# Editing an antibody against a HicA family toxin

The starting design is an antibody Fv modelled against a type II toxin-antitoxin system HicA family toxin from Synergistota. Its light chain lies across the target's strands, while heavy CDR2 covers the end of a helix and the loop that follows.

Target sequence: MSPTLPRLTGAEMIAFLKRCGFRRTRQRGSHVVMENDDGRVTVVPLHEGKTLGTGILKTILKSAGIAEDELRR

Starting design: VH: EVQLQQSGAELVRPGALVKLSCKASGFTFTKSTMHWVKQRPEQGLEWIGRIYPRIGQAIYDPKFQGKASITADTSSNTAYLQLSSLTSEDTAVYYCARAKGKGSGGATDYWGQGTSVTVSS VL: DIQMTQSPASLSVSVGETVTITCRASENILKFLAWYQQKQGKSPQLLVYAADKLYDGVPSRFSGSGSGTQYSLKINSLQSEDFGNYYCQHLDPAFPITFGGGTKLEIK

Folding the sequences together gives this model.
Amino acid sequence: MSPTLPRLTGAEMIAFLKRCGFRRTRQRGSHVVMENDDGRVTVVPLHEGKTLGTGILKTILKSAGIAEDELRR
Amino acid sequence: EVQLQQSGAELVRPGALVKLSCKASGFTFTKSTMHWVKQRPEQGLEWIGRIYPRIGQAIYDPKFQGKASITADTSSNTAYLQLSSLTSEDTAVYYCARAKGKGSGGATDYWGQGTSVTVSS
Amino acid sequence: DIQMTQSPASLSVSVGETVTITCRASENILKFLAWYQQKQGKSPQLLVYAADKLYDGVPSRFSGSGSGTQYSLKINSLQSEDFGNYYCQHLDPAFPITFGGGTKLEIK
Repeated sequence: MSPTLPRLTGAEMIAFLKRCGFRRTRQRGSHVVMENDDGRVTVVPLHEGKTLGTGILKTILKSAGIAEDELRR
Repeated sequence: EVQLQQSGAELVRPGALVKLSCKASGFTFTKSTMHWVKQRPEQGLEWIGRIYPRIGQAIYDPKFQGKASITADTSSNTAYLQLSSLTSEDTAVYYCARAKGKGSGGATDYWGQGTSVTVSS
Repeated sequence: DIQMTQSPASLSVSVGETVTITCRASENILKFLAWYQQKQGKSPQLLVYAADKLYDGVPSRFSGSGSGTQYSLKINSLQSEDFGNYYCQHLDPAFPITFGGGTKLEIK
């Protein structure tokens, strides 16, 4: 049985990415761009109160180069 | 000194498979992002994909899904590009490149010398 | 996908002239744009990143500018070693990375 991914809002995902060494650098409408010191970049949709879909959450992590297990910690 | 040393030229038949290598030195390979770029003769540049060697996860342009496989070996500081089911459209020079770090947005500052792949029937 | 329209496709100019190459993106790419030079038989070399930041060691006669969907590379006082091909590249992480079609710069 695989553990399910946590349900996070865009704001919660941004906070998680900040703990992983990312910072917000740019924003296009509701989409927040996050970068780290290694030059990795990902984009988080930020919609008040809405949780991210599982597909979007996985895409954010993949683009950031972050293993899904790091989110479960 | 940053260096990306690519493997030698390949002459292969259609339908074959080829695996190209890119050996890195002069930087921390596991902290890097490595890109692969295709350039057909007398044509522009096409992005194939990138890999984060630390976790071994690759991201591809949809056009190269199923064609390209990007891997990395952190013990030898080497990135690989495997191309399958080769056709004449795969005849090109293939470059590896390293993403510049902080503030770059992912721009690539060091490029390998390129590997020529010729698919001949 | 973001389409990058690079112009001109080629131009022929004299040493000492000023050249401007442009890239237009189909979407706002938030200055996630780089410029590369590729001399014949060589690998590409980074000139400008983040739309307007000059890469270390690149001569100051090169400069990048733009925002939103419109970006330019300018070469002041063109030198003979500047001939070759120039490419823009968008790097917006919401889309697959693409290159512009390239500009061949020929010296008269």

Numbering runs sequentially along each chain. Binder residues are marked heavy or light, and unmarked residues belong to the target. All structures and outcomes here are computed predictions, and none has been checked by experiment.

Light Phe32 and Pro93 rest on a patch formed by the target's Val33, Val41 and Val43, with light Leu30 against Arg26 and Arg28. Heavy Tyr52 lies against Arg40, Ser63 and Gly65, and heavy Lys102 makes a backbone hydrogen bond with Asp37. Each trial makes one edit to the reference, meaning the best design so far.

## The CDR3 loops

Light Pro93 sits against Val41 and Val43. Is light P93M a neutral change as far as binding goes?

No, it is predicted to be detrimental, and the starting design remains the reference. The variant has no reliable pose. Proline restricts the backbone, so a flexible methionine may cost the loop the shape that fits these valines.

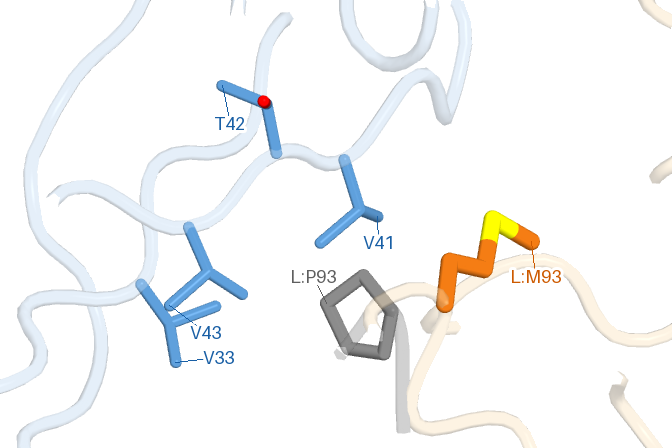
Light P93M laid onto the earlier pose, with the old side chain in gray, the new one in orange and target Val33, Val41, Thr42 and Val43 in blue. Throughout, dashed lines are the polar contacts of just the one model drawn; the description keeps to bonds found in a majority of the models.

Light Ala94 only grazes Arg28 and Val43. Does light A94F give the target a stronger partner than the reference?

Yes, a stronger one is predicted, and the edit is carried forward. The ring lies against His31 and Val43, probably burying surface that a methyl group cannot reach.

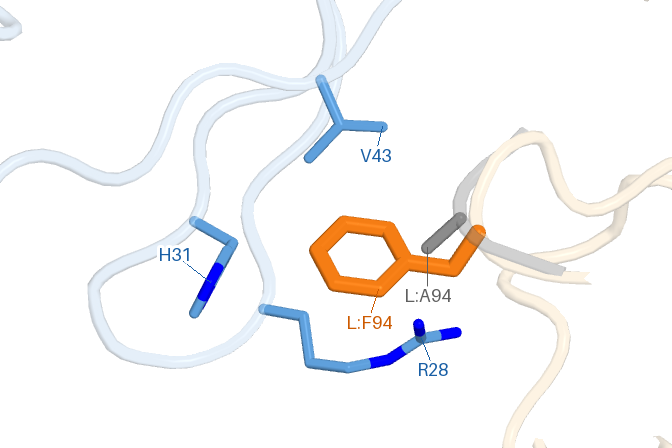
Light A94F with target Arg28, His31 and Val43.

Heavy Ser104 has only a marginal contact with Gly39. Is heavy S104G likely to hurt the interaction?

No, the modelled interaction stays about the same, and the reference stands. The glycine brushes Glu35, and heavy Lys102 loses its backbone bond to Asp37. Neither that bond nor the serine side chain seems essential.

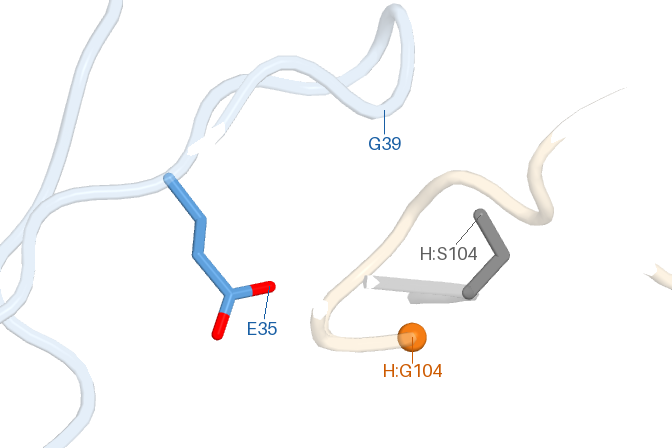
Heavy S104G with target Glu35 and Gly39.

## Heavy CDR2 at the end of the helix

Heavy Tyr52 rests on Arg40 and Gly65 and hydrogen bonds to the Ser63 backbone. What is the impact of heavy Y52W on binding strength?

Predicted strength decreases, so the edit is dropped. No dependable pose emerges. The larger indole may fit poorly here, and it cannot place a hydrogen bond donor where tyrosine holds its hydroxyl.

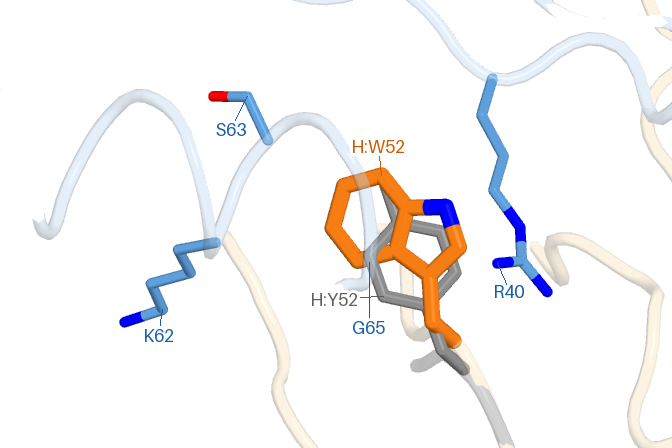
Heavy Y52W with target Arg40, Lys62, Ser63 and Gly65.

Is heavy Y52Q, which replaces that same ring and hydroxyl with a flexible amide, a neutral change?

Yes, it is predicted to be about neutral, and tyrosine stays. Glutamine still reaches Arg40 and Gly65, and it bonds to the backbones of Ser63 and Gly65. Heavy Ile55 also gains contact with Ala67, and the heavy Ala58 backbone bonds to Lys62. An aromatic ring appears dispensable when packing and hydrogen bonding both survive.

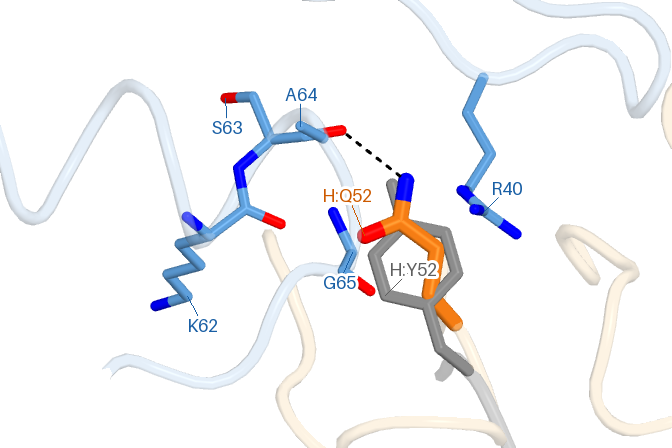
Heavy Y52Q with target Arg40 and Lys62 through Gly65.

Heavy Ile55 leans on Gly65. Does heavy I55L make the binder a stronger partner?

No, the prediction is for an equivalent one, so isoleucine remains. Leucine spreads over Gly65, Ile66 and Ala67 without a clear benefit, which suggests that either aliphatic shape covers this loop adequately.

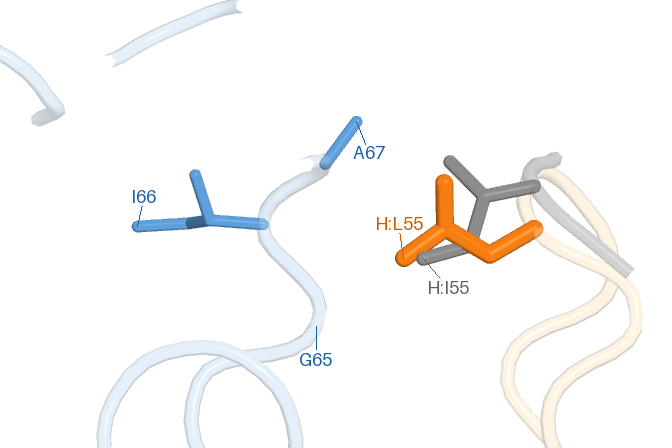
Heavy I55L with target Gly65, Ile66 and Ala67.

## The arginines on the target's strands

Heavy Gly105, in CDR3, just skims Val41. Is heavy G105D likely to hurt the interaction?

No, it is expected to stay about the same, and the reference is kept. The pose shifts, and the aspartate forms salt bridges with Arg26 and Arg28 but approaches the negative Glu35. Heavy Arg54 pairs with Asp38, and heavy Thr33 bonds to the Gly39 backbone. Meanwhile heavy Gln57 leaves Lys62, and the bonds from heavy Lys102 to Asp37 and light Asn28 to Arg28 disappear. Gains and losses plausibly cancel.

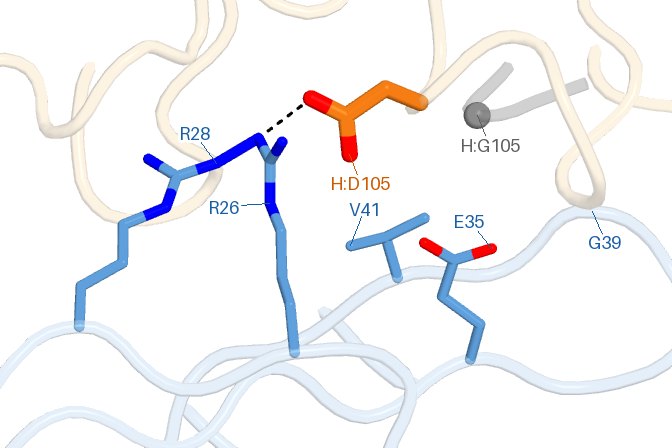
Heavy G105D with target Arg26, Arg28, Glu35, Gly39 and Val41.

Light Phe32, in CDR1, lies against Arg26 and Val33. How does light F32R affect binding strength?

Computed strength falls, and phenylalanine stays. The variant cannot be placed with confidence, but a positive charge seems poorly suited to a site between an arginine and a nonpolar valine.

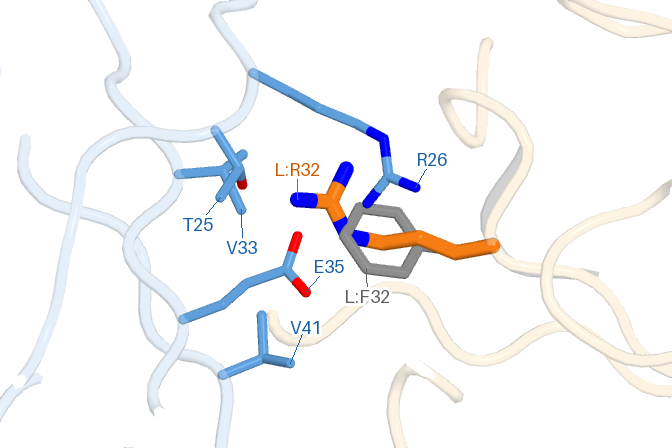
Light F32R laid onto the earlier pose, with target Arg26, Val33, Glu35 and Val41.

Light Leu30 touches Arg26 and Arg28, and its backbone bonds to Arg26. Is light L30A neutral for binding?

Yes, roughly neutral in the prediction, and it is not adopted. Alanine keeps contact with Arg28 while both interactions with Arg26 vanish, so the leucine probably contributes little.

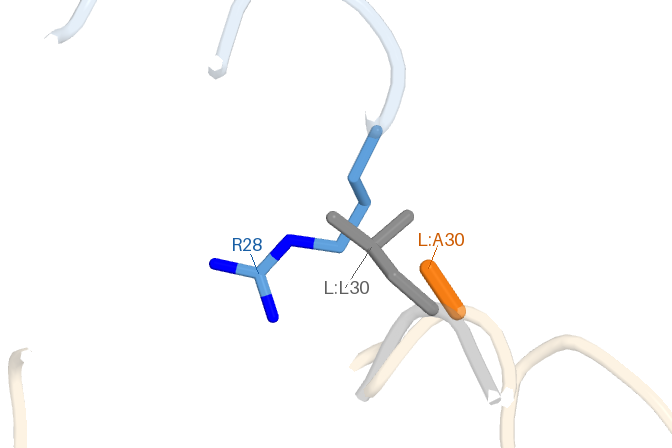
Light L30A with target Arg28, the old binder laid onto the new pose.

Heavy Thr33, in CDR1, scarcely reaches Arg40. Does heavy T33E offer the target a stronger partner?

No, a weaker one is predicted, so threonine remains. The glutamate finds no lasting contact despite the nearby arginine. Heavy Ile55 gains Ala67, while heavy Lys102 loses its backbone bond to Asp37. An unpaired charge near the interface may be costly.

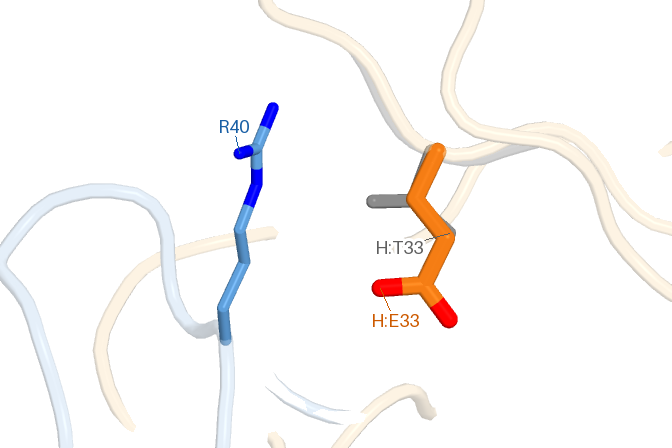
Heavy T33E with target Arg40.

Light Asp92, in CDR3, forms a salt bridge with Arg28. Is light D92M likely to harm the interaction?

No, it is predicted to help greatly, and it joins the reference. The methionine itself has no stable contact with the target. Elsewhere, heavy Gly106 gains a backbone bond with Gly39, light Phe94 trades His31 for Thr59, and light Asn28 switches from hydrogen bonding with Arg28 to packing against it. Removing the charge may let the loops settle better, though the contacts do not clearly explain so large a gain.

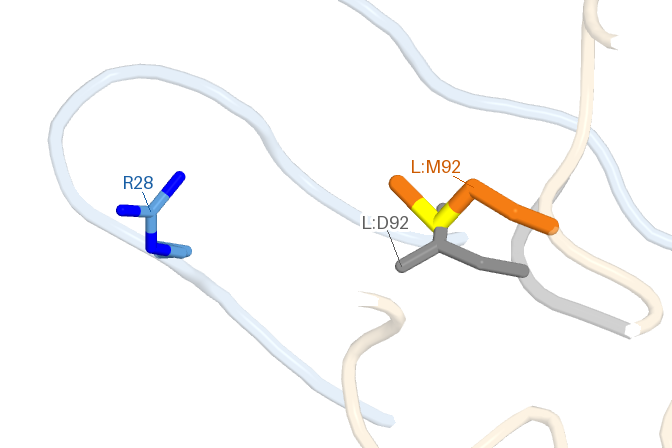
Light D92M with target Arg28.

## The two flanks: heavy CDR2 and light CDR1

Heavy Gln57 lies along Lys62. What does heavy Q57D do to binding strength?

Modelled strength decreases, and glutamine is kept. The aspartate holds no steady contact, and although heavy Tyr52 gains packing with Ser63, heavy Gly106 loses its bond to Gly39. Aspartate may be too short to engage the lysine despite its opposite charge.

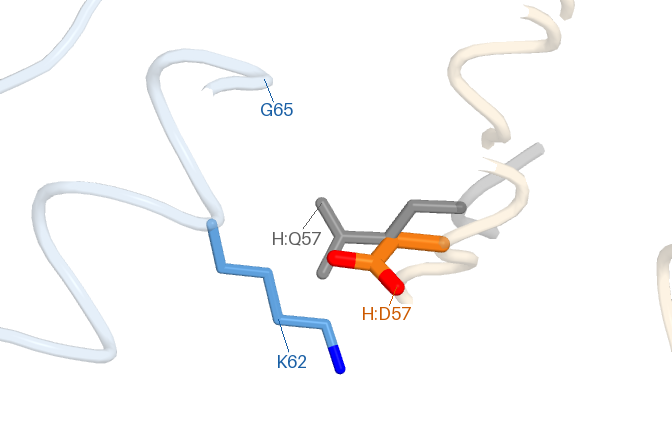
Heavy Q57D with target Lys62 and Gly65.

Light Lys31 makes glancing contact with Arg26. Is the charge reversal light K31E a neutral change?

No, it is predicted to be beneficial, and it enters the reference. The glutamate lies against Arg28 and forms a salt bridge with it. Across the interface, heavy Thr33 gains bonds to the Asp38 and Gly39 backbones, while heavy Lys102 leaves Asp37 and heavy Gln57 stops packing against Lys62. An acid probably suits this arginine-rich edge better than another positive charge.

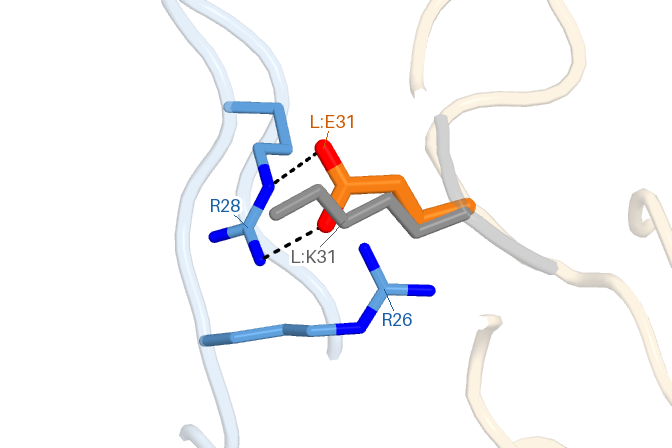
Light K31E with target Arg26 and Arg28, the old binder laid onto the new pose.

Heavy Ile55 still covers Gly65. Does heavy I55Q yield a stronger partner than the reference?

No, a weaker one is expected, and the edit is set aside. Glutamine leaves Gly65 to hydrogen bond with Arg40. Light Leu30 gains contact with Arg28, but the links from heavy Thr33 to Gly39, heavy Arg54 to Asp38 and heavy Gly103 to Glu35 are lost. Since leucine is tolerated, this position seems to prefer a nonpolar side chain.

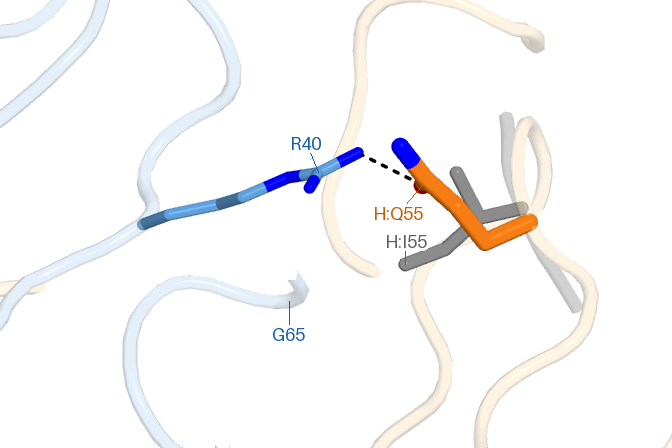
Heavy I55Q with target Arg40 and Gly65.

Heavy Tyr52 retains its packing against Arg40 and Gly65 and its bond to Ser63. Is heavy Y52A likely to hurt the interaction?

Yes, the predicted damage is large, and tyrosine stays. Alanine only grazes Gly65, and heavy Thr33 loses its bond to Gly39. The likely cause is that packing and hydrogen bonding are removed together.

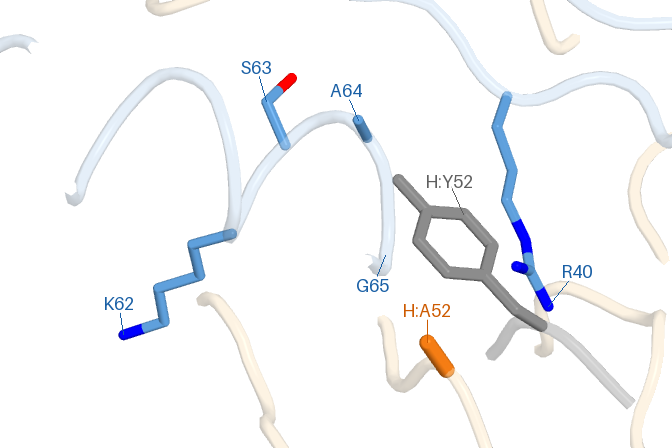
Heavy Y52A with target Arg40 and Lys62 through Gly65.

Heavy Y52F removes just the hydroxyl that bonds to Ser63. What is its impact on binding strength?

Predicted strength decreases, so the reference holds. The ring still covers Arg40 and Gly65, but the Ser63 bond is gone, as are those from heavy Thr33 to Gly39 and heavy Gln57 to the Lys62 backbone. Alongside the glutamine and alanine results, this suggests that packing and the hydrogen bond each contribute.

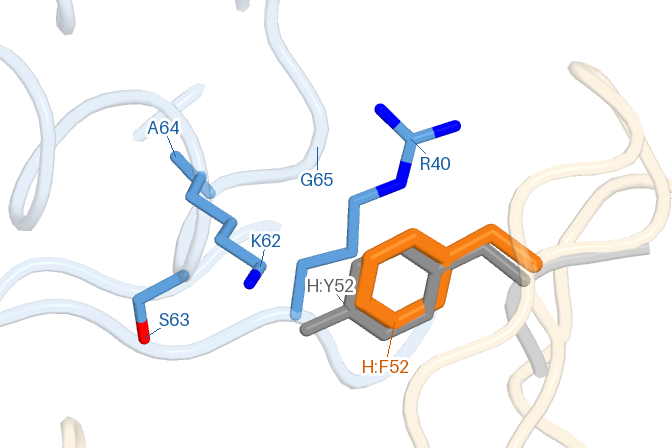
Heavy Y52F with target Arg40 and Lys62 through Gly65.

Light Phe32 now contacts Arg26, Val33, Val41 and Val43. Is light F32W neutral as far as binding goes?

No, it is predicted to be strongly detrimental, and it is discarded. Tryptophan keeps Arg26, Val33 and Val41 but exchanges Val43 for Glu35, while light Leu30 gains Arg28. The larger ring may sit poorly on the valine patch, although these modest changes do not fully explain the loss.

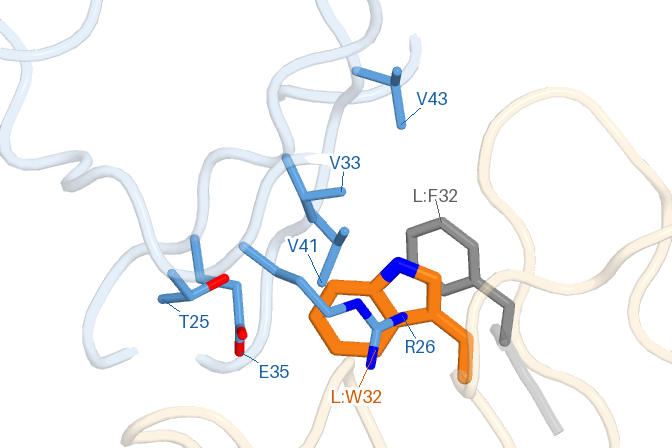
Light F32W with target Arg26, Val33, Glu35, Val41 and Val43.

Heavy Arg54 forms a salt bridge with Asp38 while lying near the positive Arg40. Does heavy R54Y give the target a stronger partner?

No, a weaker one is computed, and arginine remains. Tyrosine finds no consistent contact, and the bonds from heavy Thr33 to Gly39 and heavy Gly103 to Glu35 disappear. The salt bridge apparently outweighs any repulsion from Arg40.

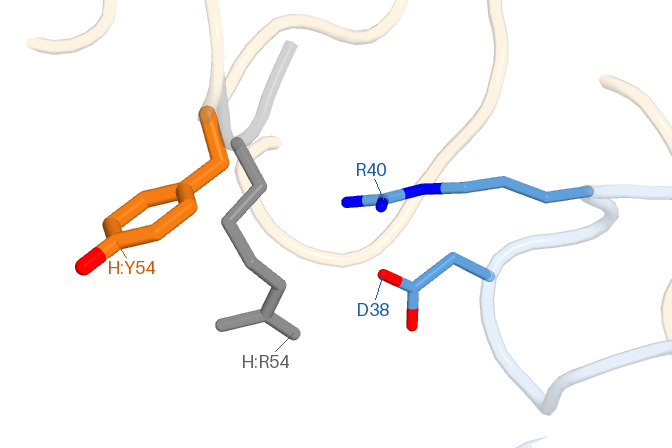
Heavy R54Y with target Asp38 and Arg40.

## The whole interface

The best design carries light A94F, D92M and K31E. It is predicted to bind far better than the start, and its interface is modelled with confidence.

Final design: VH: EVQLQQSGAELVRPGALVKLSCKASGFTFTKSTMHWVKQRPEQGLEWIGRIYPRIGQAIYDPKFQGKASITADTSSNTAYLQLSSLTSEDTAVYYCARAKGKGSGGATDYWGQGTSVTVSS VL: DIQMTQSPASLSVSVGETVTITCRASENILEFLAWYQQKQGKSPQLLVYAADKLYDGVPSRFSGSGSGTQYSLKINSLQSEDFGNYYCQHLMPFFPITFGGGTKLEIK

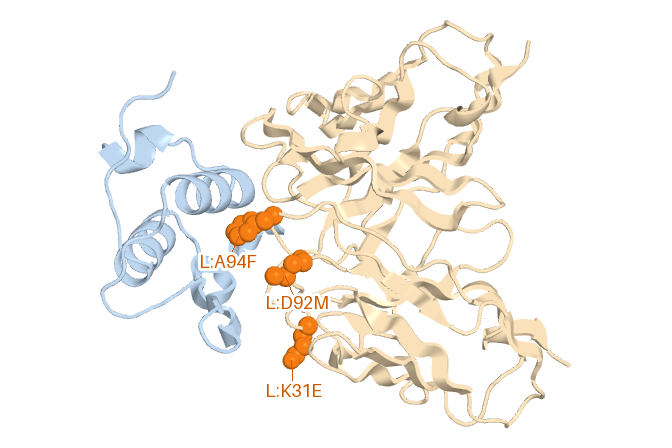
The final complex, with the target in pale blue, the binder in pale orange and the side chains that differ from the start as orange spheres.

On the target's strands, the predictions favor well-fitted nonpolar side chains: phenylalanine at light 32 over the valines, proline at light 93 along Val41 to Val43, and phenylalanine at light 94 reaching from Val43 to Thr59, Ile60 and Ser63 in the helix. Near Arg28, the value of an acid depends on placement. It is favored at light 31, makes little difference at heavy 105, and does far worse than methionine at light 92.

At the helix end, they favor a side chain at heavy 52 that both packs and donates a hydrogen bond to Ser63, as tyrosine and glutamine do. Around it, they prefer an aliphatic residue at heavy 55, arginine at heavy 54 for Asp38, glutamine at heavy 57 by Lys62, and threonine at heavy 33 against the Asp38 and Gly39 backbones.

They disfavor tryptophan at heavy 52 or light 32, arginine at light 32, methionine in place of light Pro93, and any tested edit that strips heavy 52 of its donor. They also disfavor acids at heavy 33 and 57, where a nearby positive charge on the target does not lead to a salt bridge.